# Design review: an antibody Fv against a HIT domain protein

The starting design was an antibody Fv directed at a HIT domain-containing protein from Chloroflexota. All structures were predicted, and the verdicts on binding were computed from them rather than measured.

Starting design: VH: QITLKESGPTLVKPTQTLTLTCTVSGFDLTDYQVNWIRQPPGKALEWLGVILPPGVTHYNAAFMSRLTITKDNSKNQVVLTMNNMDPVDTATYYCAREGSGPVAFYGEYWGQGTLVTVSS VL: DIQMTQSPSSLSASVGDRVTITCKASQDISDKLAWYQQKPGKAPKLLIYDASSRATGVPDRFSGSGYGTDFTFTISSLQPEDIATYFCQQSYTIFETFGQGTKLEIK

Target: MFEHLNSILPVNRLYETSLLLAFYHPKPVYPIHILIVPKKAIRDLARLADQPDLYRSELMEDVLRCVREMVFRMNLEKLGYRLIVNGGSYQEVGELHFHLVSGEHSPK

In silico complex, binder last:
Amino acid sequence: MFEHLNSILPVNRLYETSLLLAFYHPKPVYPIHILIVPKKAIRDLARLADQPDLYRSELMEDVLRCVREMVFRMNLEKLGYRLIVNGGSYQEVGELHFHLVSGEHSPK
Amino acid sequence: QITLKESGPTLVKPTQTLTLTCTVSGFDLTDYQVNWIRQPPGKALEWLGVILPPGVTHYNAAFMSRLTITKDNSKNQVVLTMNNMDPVDTATYYCAREGSGPVAFYGEYWGQGTLVTVSS
Amino acid sequence: DIQMTQSPSSLSASVGDRVTITCKASQDISDKLAWYQQKPGKAPKLLIYDASSRATGVPDRFSGSGYGTDFTFTISSLQPEDIATYFCQQSYTIFETFGQGTKLEIK
């Protein structure tokens, strides 16, 4: 669980399944910045491959459905979007999560 | 308790600029989007636009040339500005907030509405 | 732009009657359709979301169904307090659009 998100996490849930939660990034660096977070703590993308086949396939289907729904509901096909998963030295939080982003990156 | 309240009622003359303020309570504008919708007397609801938590806006194409939505998160205010008002713009104007979880992106909370009359 | 066509425009029914209202989308919107109740002088109230799910506190007599382009809203046994205008609304895209409404009256 993201520690900085624990203080704000229960507010606006944009998409939720038994495996997955999506919400606006509390400190966004893109005009649209959504976090897509597995409810199970998995260290990173590489460790997701070590999960049971059924869990892994269901989680990834939920990620894809979430992305599709956000793309339509936020007009991201026209604006453009990226789905980002950081690994290794790019990963700042030790739990697997995805960023769905649109617009120009604005460093803090 | 979640509430939204539109300023007004307002009388404007043709060609003038309308400014409406939606004051919210019970939630933070950094967490939820707010929509503006209007309803001409006896007619259907018309969606005008939305401002998202990060401040990104989307507008109904029919109004986007003269419509601006802004917000001040610290004041709990969302502001609608509509230029070049015409008598056909006479309507009740609502601000509305979406729900969360299962009702995300559906209008769960609405203001009481404010009448805007455009006449000379 | 997604157009929502609602029928009928008005409807008279007796207390206890089954009331049905339809809404047609100009394109496939999946199940992303809501139904609202609006009483005179009041803001709309959300009754049904995702085509068939009741919002919190909404009585069982209100129901919805449909997928794709054709949607139905039903009041199973009309009550006097159900006098209102009912609207459908698509939430498939952020560019929301509403049906023109159905005014429901008691005979």

Numbering is sequential along each chain. Binder residues are marked VH or VL, and all others belong to the target.

At the centre, VH Phe105 of CDR-H3 lay among Leu14, Met70, Arg73 and Met74. CDR-H1 and CDR-H3 hydrogen-bonded to the Val11–Arg13 loop, while CDR-H2 covered Tyr24, Pro31 and Ile32. VL met the helix running from Glu69 to Met74.

## 1. VH 58, 99 and 100 with VL 93

Valine in place of VH His58, glutamates in place of VH Gly99 and VH Ser100, and lysine in place of VL Thr93 gave a large predicted loss. The serine had hydrogen-bonded to the backbone of Val11 and Arg13, whereas the other three only grazed the target. The variant could not be placed reliably, leaving the cause open.

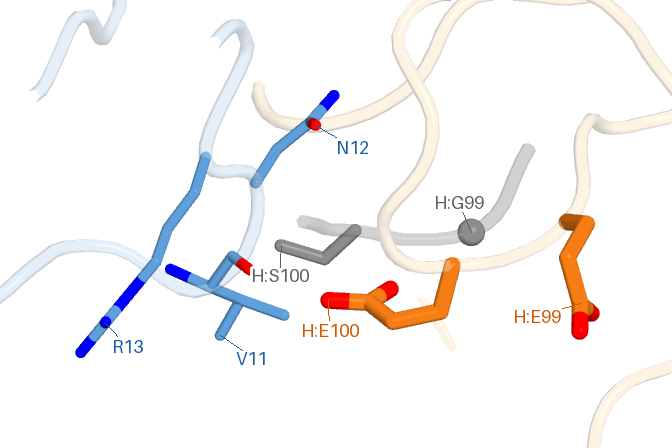
Glutamates at VH 99 and 100 are shown near Val11, Asn12 and Arg13, with old side chains gray, new ones orange and target residues blue. The close-ups each come from a single predicted structure, whose polar contacts are dashed; the discussion ignores those that don't recur across predictions.

## 2. VH 56 and 105

With proline in place of VH Val56 and glutamate in place of VH Phe105, predicted affinity fell sharply. The valine had rested on Pro31 and Ile32, and the phenylalanine had filled the central site. No dependable pose emerged, but burying a carboxylate among leucine and methionines would probably be costly.

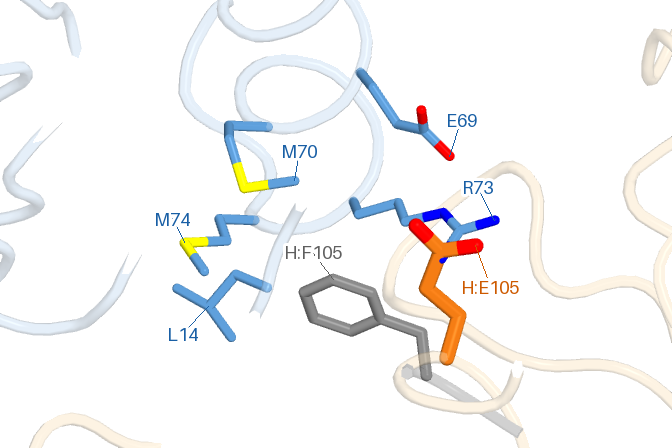
Glutamate at VH 105 is overlaid on the template's pose, among Leu14, Glu69, Met70, Arg73 and Met74.

## 3. VH 56 and 104

Leucine in place of VH Val56 and glutamate in place of VH Ala104 were together predicted to be very harmful. The alanine had touched Leu14 while its backbone bonded to Arg73. A long, charged side chain may fit poorly there, though the pose was uncertain and the leucine could also have crowded Pro31 and Ile32.

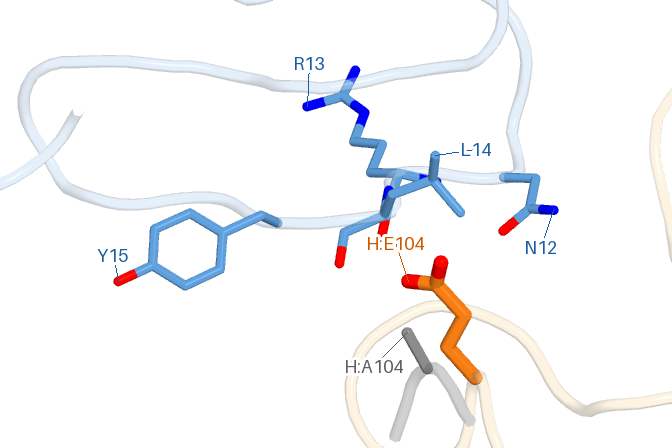
Glutamate at VH 104 is shown with Asn12, Arg13, Leu14 and Tyr15.

## 4. VH 99 and 100 with VL 91 and 94

This variant put alanine in place of VH Gly99, asparagine in place of VH Ser100, leucine in place of VL Ser91 and glutamate in place of VL Ile94. By the model, it was far less likely to bind, and its placement was unresolved. Possible causes included losing the VH serine's hydrogen bonds and putting charge where the isoleucine had met Arg73 and Met74.

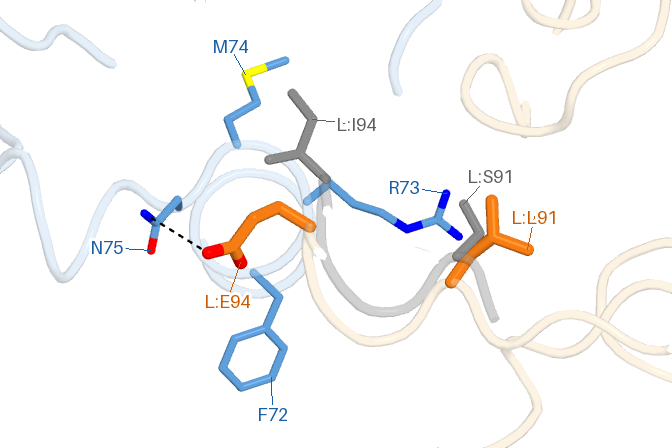
Glutamate at VL 94 and leucine at VL 91 appear beside Phe72 through Asn75.

## 5. VH 98 and 100

Leucine in place of VH Glu98 and glutamine in place of VH Ser100 left predicted affinity about level. Both side chains' hydrogen bonds to the Val11–Arg13 loop disappeared, along with CDR-H1's contacts to Val11. Those bonds therefore seemed dispensable, making their loss alone an unlikely explanation for variants 1 and 4. The starting design remained the template.

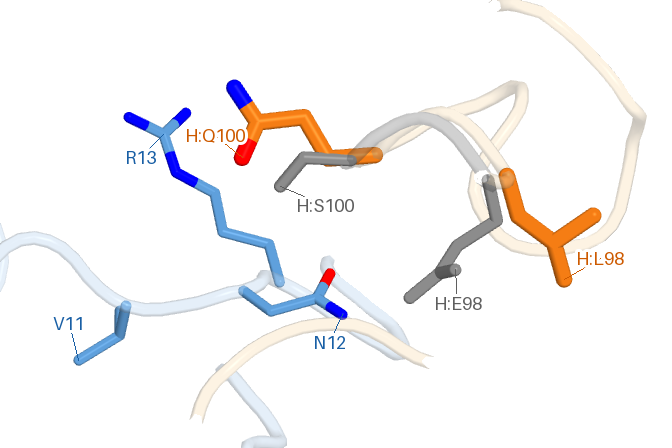
Leucine at VH 98 and glutamine at VH 100 are drawn with Val11, Asn12 and Arg13.

## 6. VH 54

Alanine in place of VH Pro54 brought a predicted gain and entered the template. The proline had touched Tyr24 and Pro31. Alanine kept only Pro31, but VH Gln33 gained a hydrogen bond to Tyr24. Removing the rigid ring may have let the loops settle around that tyrosine.

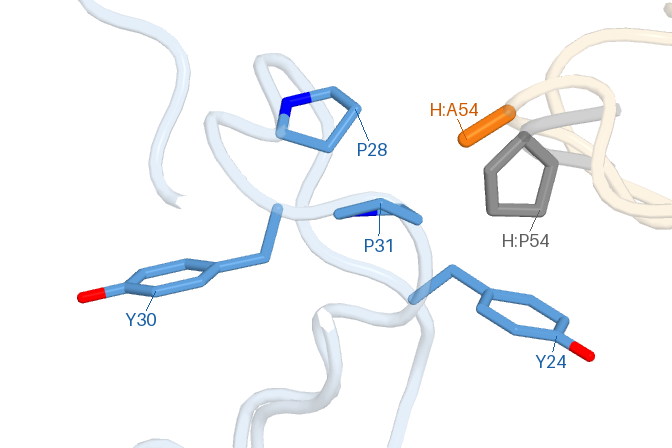
Alanine at VH 54 is shown with Tyr24, Pro28, Tyr30 and Pro31.

## 7. VH 28 with VL 32

Serine in place of VH Asp28 and tyrosine in place of VL Lys32 raised predicted affinity, and both were carried forward. VH 28 made no lasting contact in either form. The lysine had formed a salt bridge with Glu69 but sat near the positive Arg73. Tyrosine lay against both, plausibly trading that bridge for relief from repulsion. The backbones of VL Ser91 and VL Tyr92 gained bonds to Arg73, and VH Ala54 reached Pro28. Neither swap was tested alone.

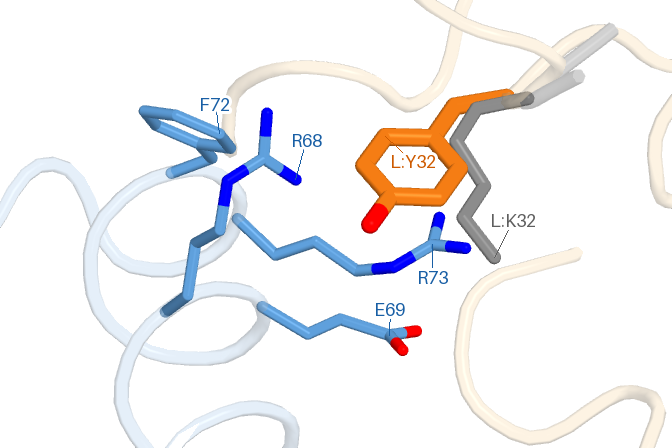
Tyrosine at VL 32 appears with Arg68, Glu69, Phe72 and Arg73.

## 8. VH 52 and 106 with VL 32 and 94

Phenylalanines in place of VH Leu52 and VH Tyr106, glycine in place of VL Tyr32 and valine in place of VL Ile94 were expected to hurt badly. VH 52 still touched Ile32, and the valine kept the backbone bond to Arg73. Glycine, however, abandoned Glu69 and Arg73, and VL Ser91 and VL Tyr92 each lost a bond to Arg73, suggesting a looser hold on the helix.

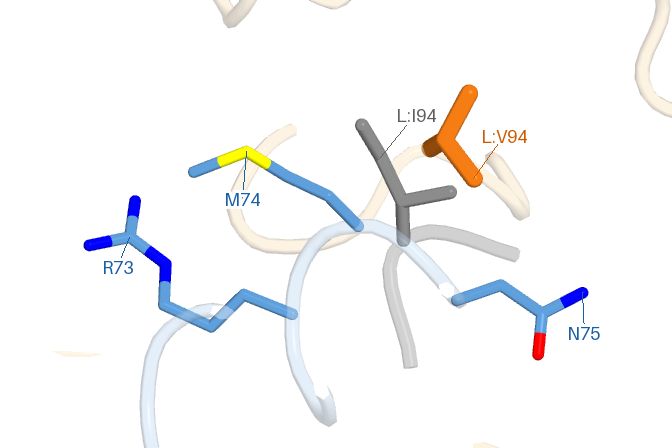
Valine at VL 94 is shown beside Arg73, Met74 and Asn75.

## 9. VH 53

Alanine in place of VH Pro53 produced a large predicted loss. The proline had leaned on Tyr24, and the variant found no trustworthy pose. With alanine already at VH 54, removing the remaining proline may have left CDR-H2 too flexible.

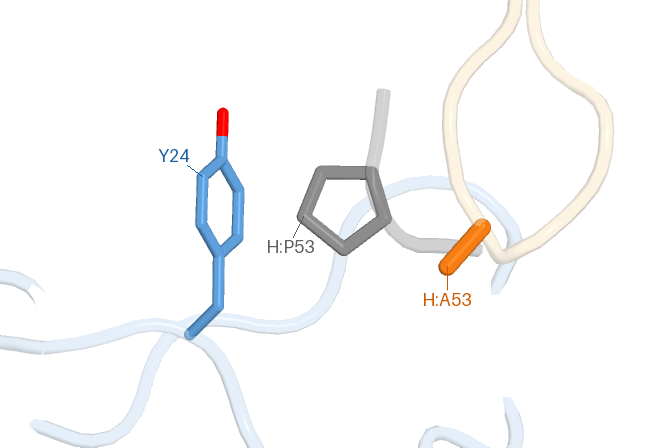
Alanine at VH 53 is drawn with Tyr24.

## 10. VL 94

Valine in place of VL Ile94, now alone, was predicted to be harmful. Both residues made the same backbone bond to Arg73, so the contacts did not explain the result. The loss was smaller than in variant 8, implying that the other swaps there had contributed.

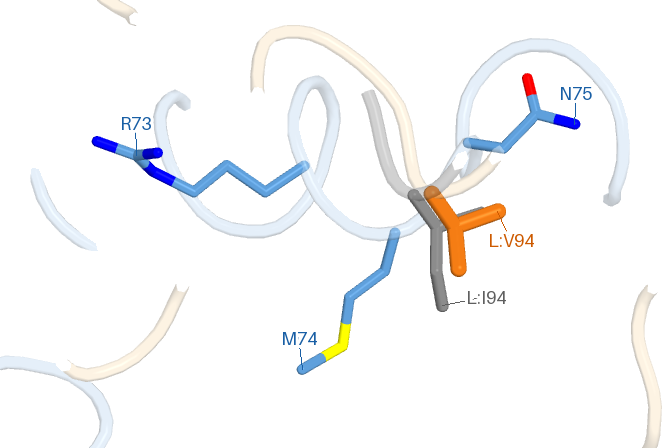
Valine at VL 94 appears with Arg73, Met74 and Asn75.

## 11. VH 31 and 105 with VL 91 and 92

Tryptophan went in place of VH Asp31, serine in place of VH Phe105, tyrosine in place of VL Ser91 and isoleucine in place of VL Tyr92. Predicted affinity fell steeply, with no clear pose. The old residues had engaged Asn12, the central site, Arg73 and Phe72, respectively. Serine probably left the central site underfilled, but the blame could not be divided.

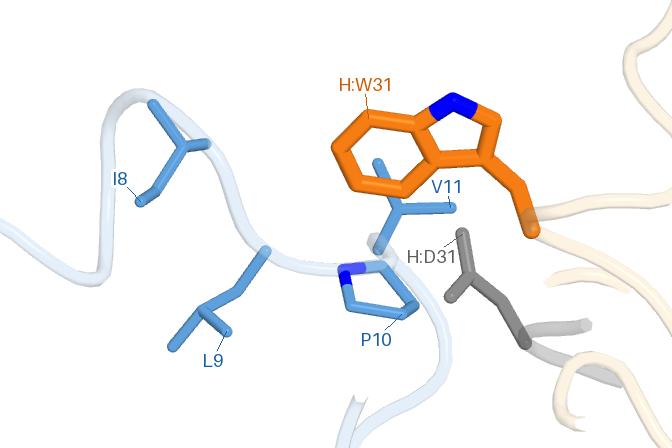
Tryptophan at VH 31 is shown with Ile8, Leu9, Pro10 and Val11.

## 12. VH 32, 33, 101 and 105

Methionine in place of VH Tyr32, phenylalanine in place of VH Gln33, and glutamines in place of VH Gly101 and VH Phe105 made binding much less likely, by the model. The first three had contacted Asn12, Tyr24 and the Arg13 backbone, and the new contacts could not be assigned. A polar residue at VH 105 was again one suspect among several.

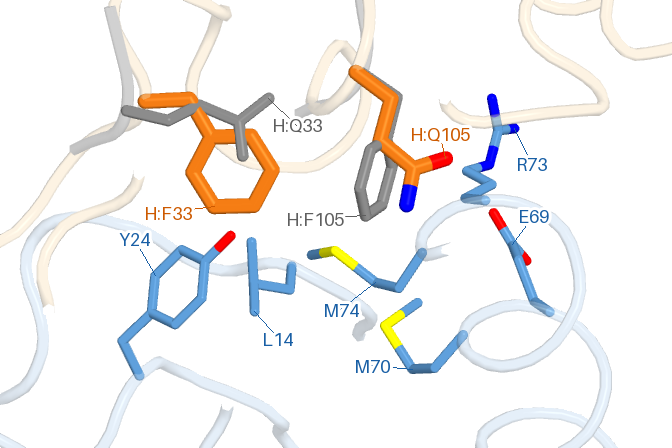
Glutamine at VH 105 and phenylalanine at VH 33 are overlaid on the template's pose, with Leu14, Tyr24, Met70, Arg73 and Met74.

## 13. VH 53 and 54 with VL 32 and 94

This variant combined alanine in place of VH Pro53, proline in place of VH Ala54, lysine in place of VL Tyr32 and valine in place of VL Ile94. Predicted affinity rose, and it became the template.

Both VH residues now touched Tyr24, as did VH Gln33, although VH 54 left Pro28 and Pro31. VH Leu52 shifted from Ile32 to Met74, and VH Val56 took up Ile32. The lysine restored the Glu69 salt bridge, while the valine's backbone bond moved from Arg73 to Phe72. Arg73 lost a salt bridge to VL Asp50 and a bond to the VL Ser91 backbone.

The alanine and valine had each been predicted to hurt alone, so context mattered. Proline at VH 54 may have supplied the stiffness that variant 9 lacked.

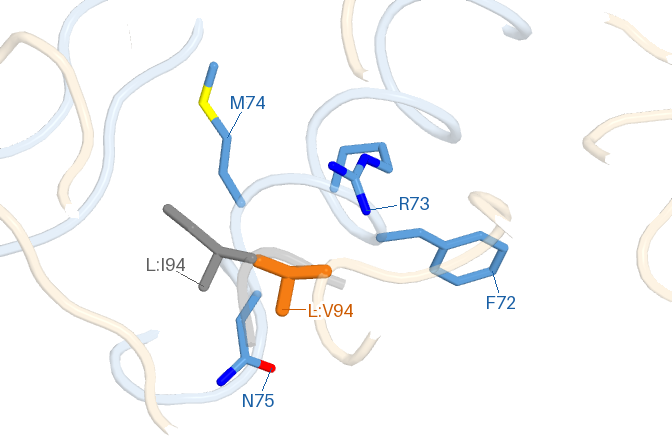
Valine at VL 94 is drawn with Phe72, Arg73, Met74 and Asn75.

## 14. VH 33

Leucine in place of VH Gln33 gave a predicted loss. Glutamine had both hydrogen-bonded to Tyr24 and rested against it. Leucine held no stable contact, and VH Val56 slipped off Pro31. The polar amide thus appeared to matter.

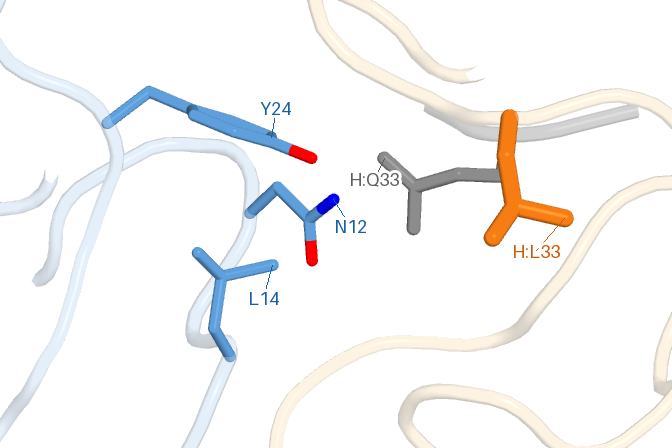
Leucine at VH 33 is shown with Asn12, Leu14 and Tyr24.

## 15. VL 93

Asparagine in place of VL Thr93 was predicted to be harmless but was not kept. The bond to Arg73 survived, presumably because it came from the backbone. New bonds from VL Ser91 to Arg73 and from VL Tyr92 to Arg68 brought no evident benefit.

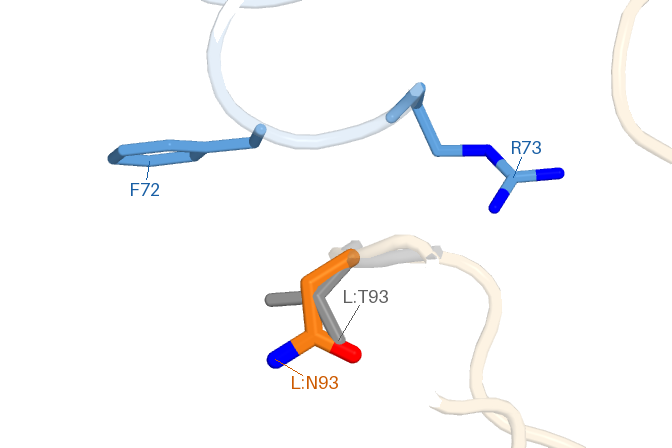
Asparagine at VL 93 appears beside Phe72 and Arg73.

## 16. VL 92

With arginine in place of VL Tyr92, predicted affinity hardly moved, and the template stood. Arginine kept the Phe72 contact and added a salt bridge to Glu69. Repulsion from nearby Arg68 may have offset this, as may the lost contacts of VH Val56 with Pro31 and VH His58 with Met74.

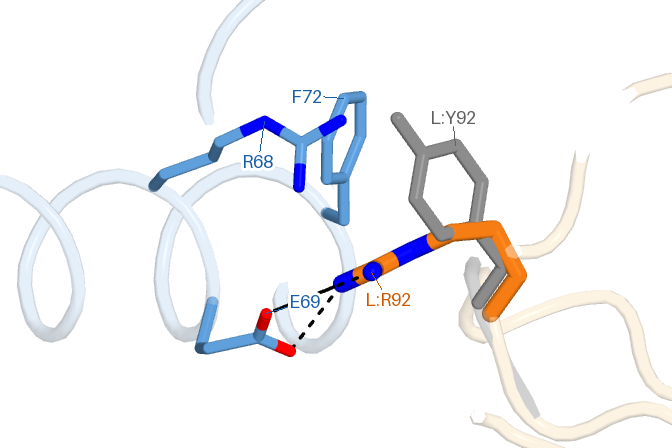
Arginine at VL 92 is shown with Arg68, Glu69 and Phe72.

## The best design and what the target wants

Variant 13 was the best overall and, by the model, far more likely to bind than the start, with a confidently predicted interface. Its net changes were serine at VH 28, alanine at VH 53 and valine at VL 94.

Final design: VH: QITLKESGPTLVKPTQTLTLTCTVSGFSLTDYQVNWIRQPPGKALEWLGVILAPGVTHYNAAFMSRLTITKDNSKNQVVLTMNNMDPVDTATYYCAREGSGPVAFYGEYWGQGTLVTVSS VL: DIQMTQSPSSLSASVGDRVTITCKASQDISDKLAWYQQKPGKAPKLLIYDASSRATGVPDRFSGSGYGTDFTFTISSLQPEDIATYFCQQSYTVFETFGQGTKLEIK

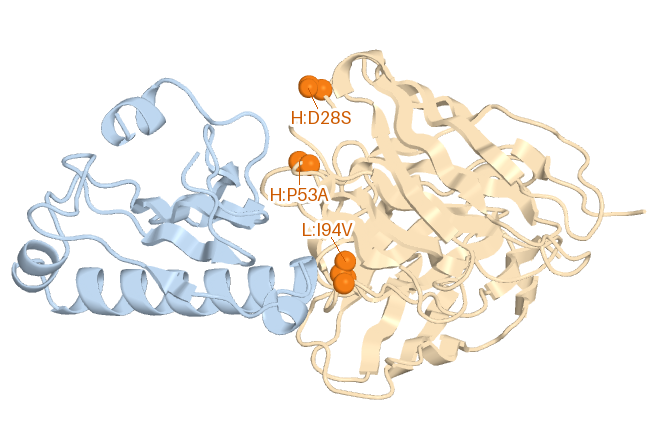
The final complex shows the target in pale blue and the binder in pale orange, with side chains that differ from the start as orange spheres.

The predictions favored a nonpolar centre, with an aromatic ring at VH 105 among Leu14, Met70 and Met74 and a small residue at VH 104. Around Tyr24, they favored a hydrogen-bonding glutamine at VH 33 and a compact pair at VH 53 and 54 that included a proline. Along the helix, the best design paired VL Lys32 with Glu69, set VH Glu98 and VL Glu96 against Arg73, and made backbone bonds from VL 93 and 94. Valine at VL 94 was favored only in combination, while VL 92 and 93 each tolerated a swap, as did VH 98 and 100 together in the starting design.

The predictions argued against removing both CDR-H2 prolines or putting leucine at VH 33. They also disfavored polar or charged side chains at VH 104 and 105, though that evidence came entirely from combined swaps.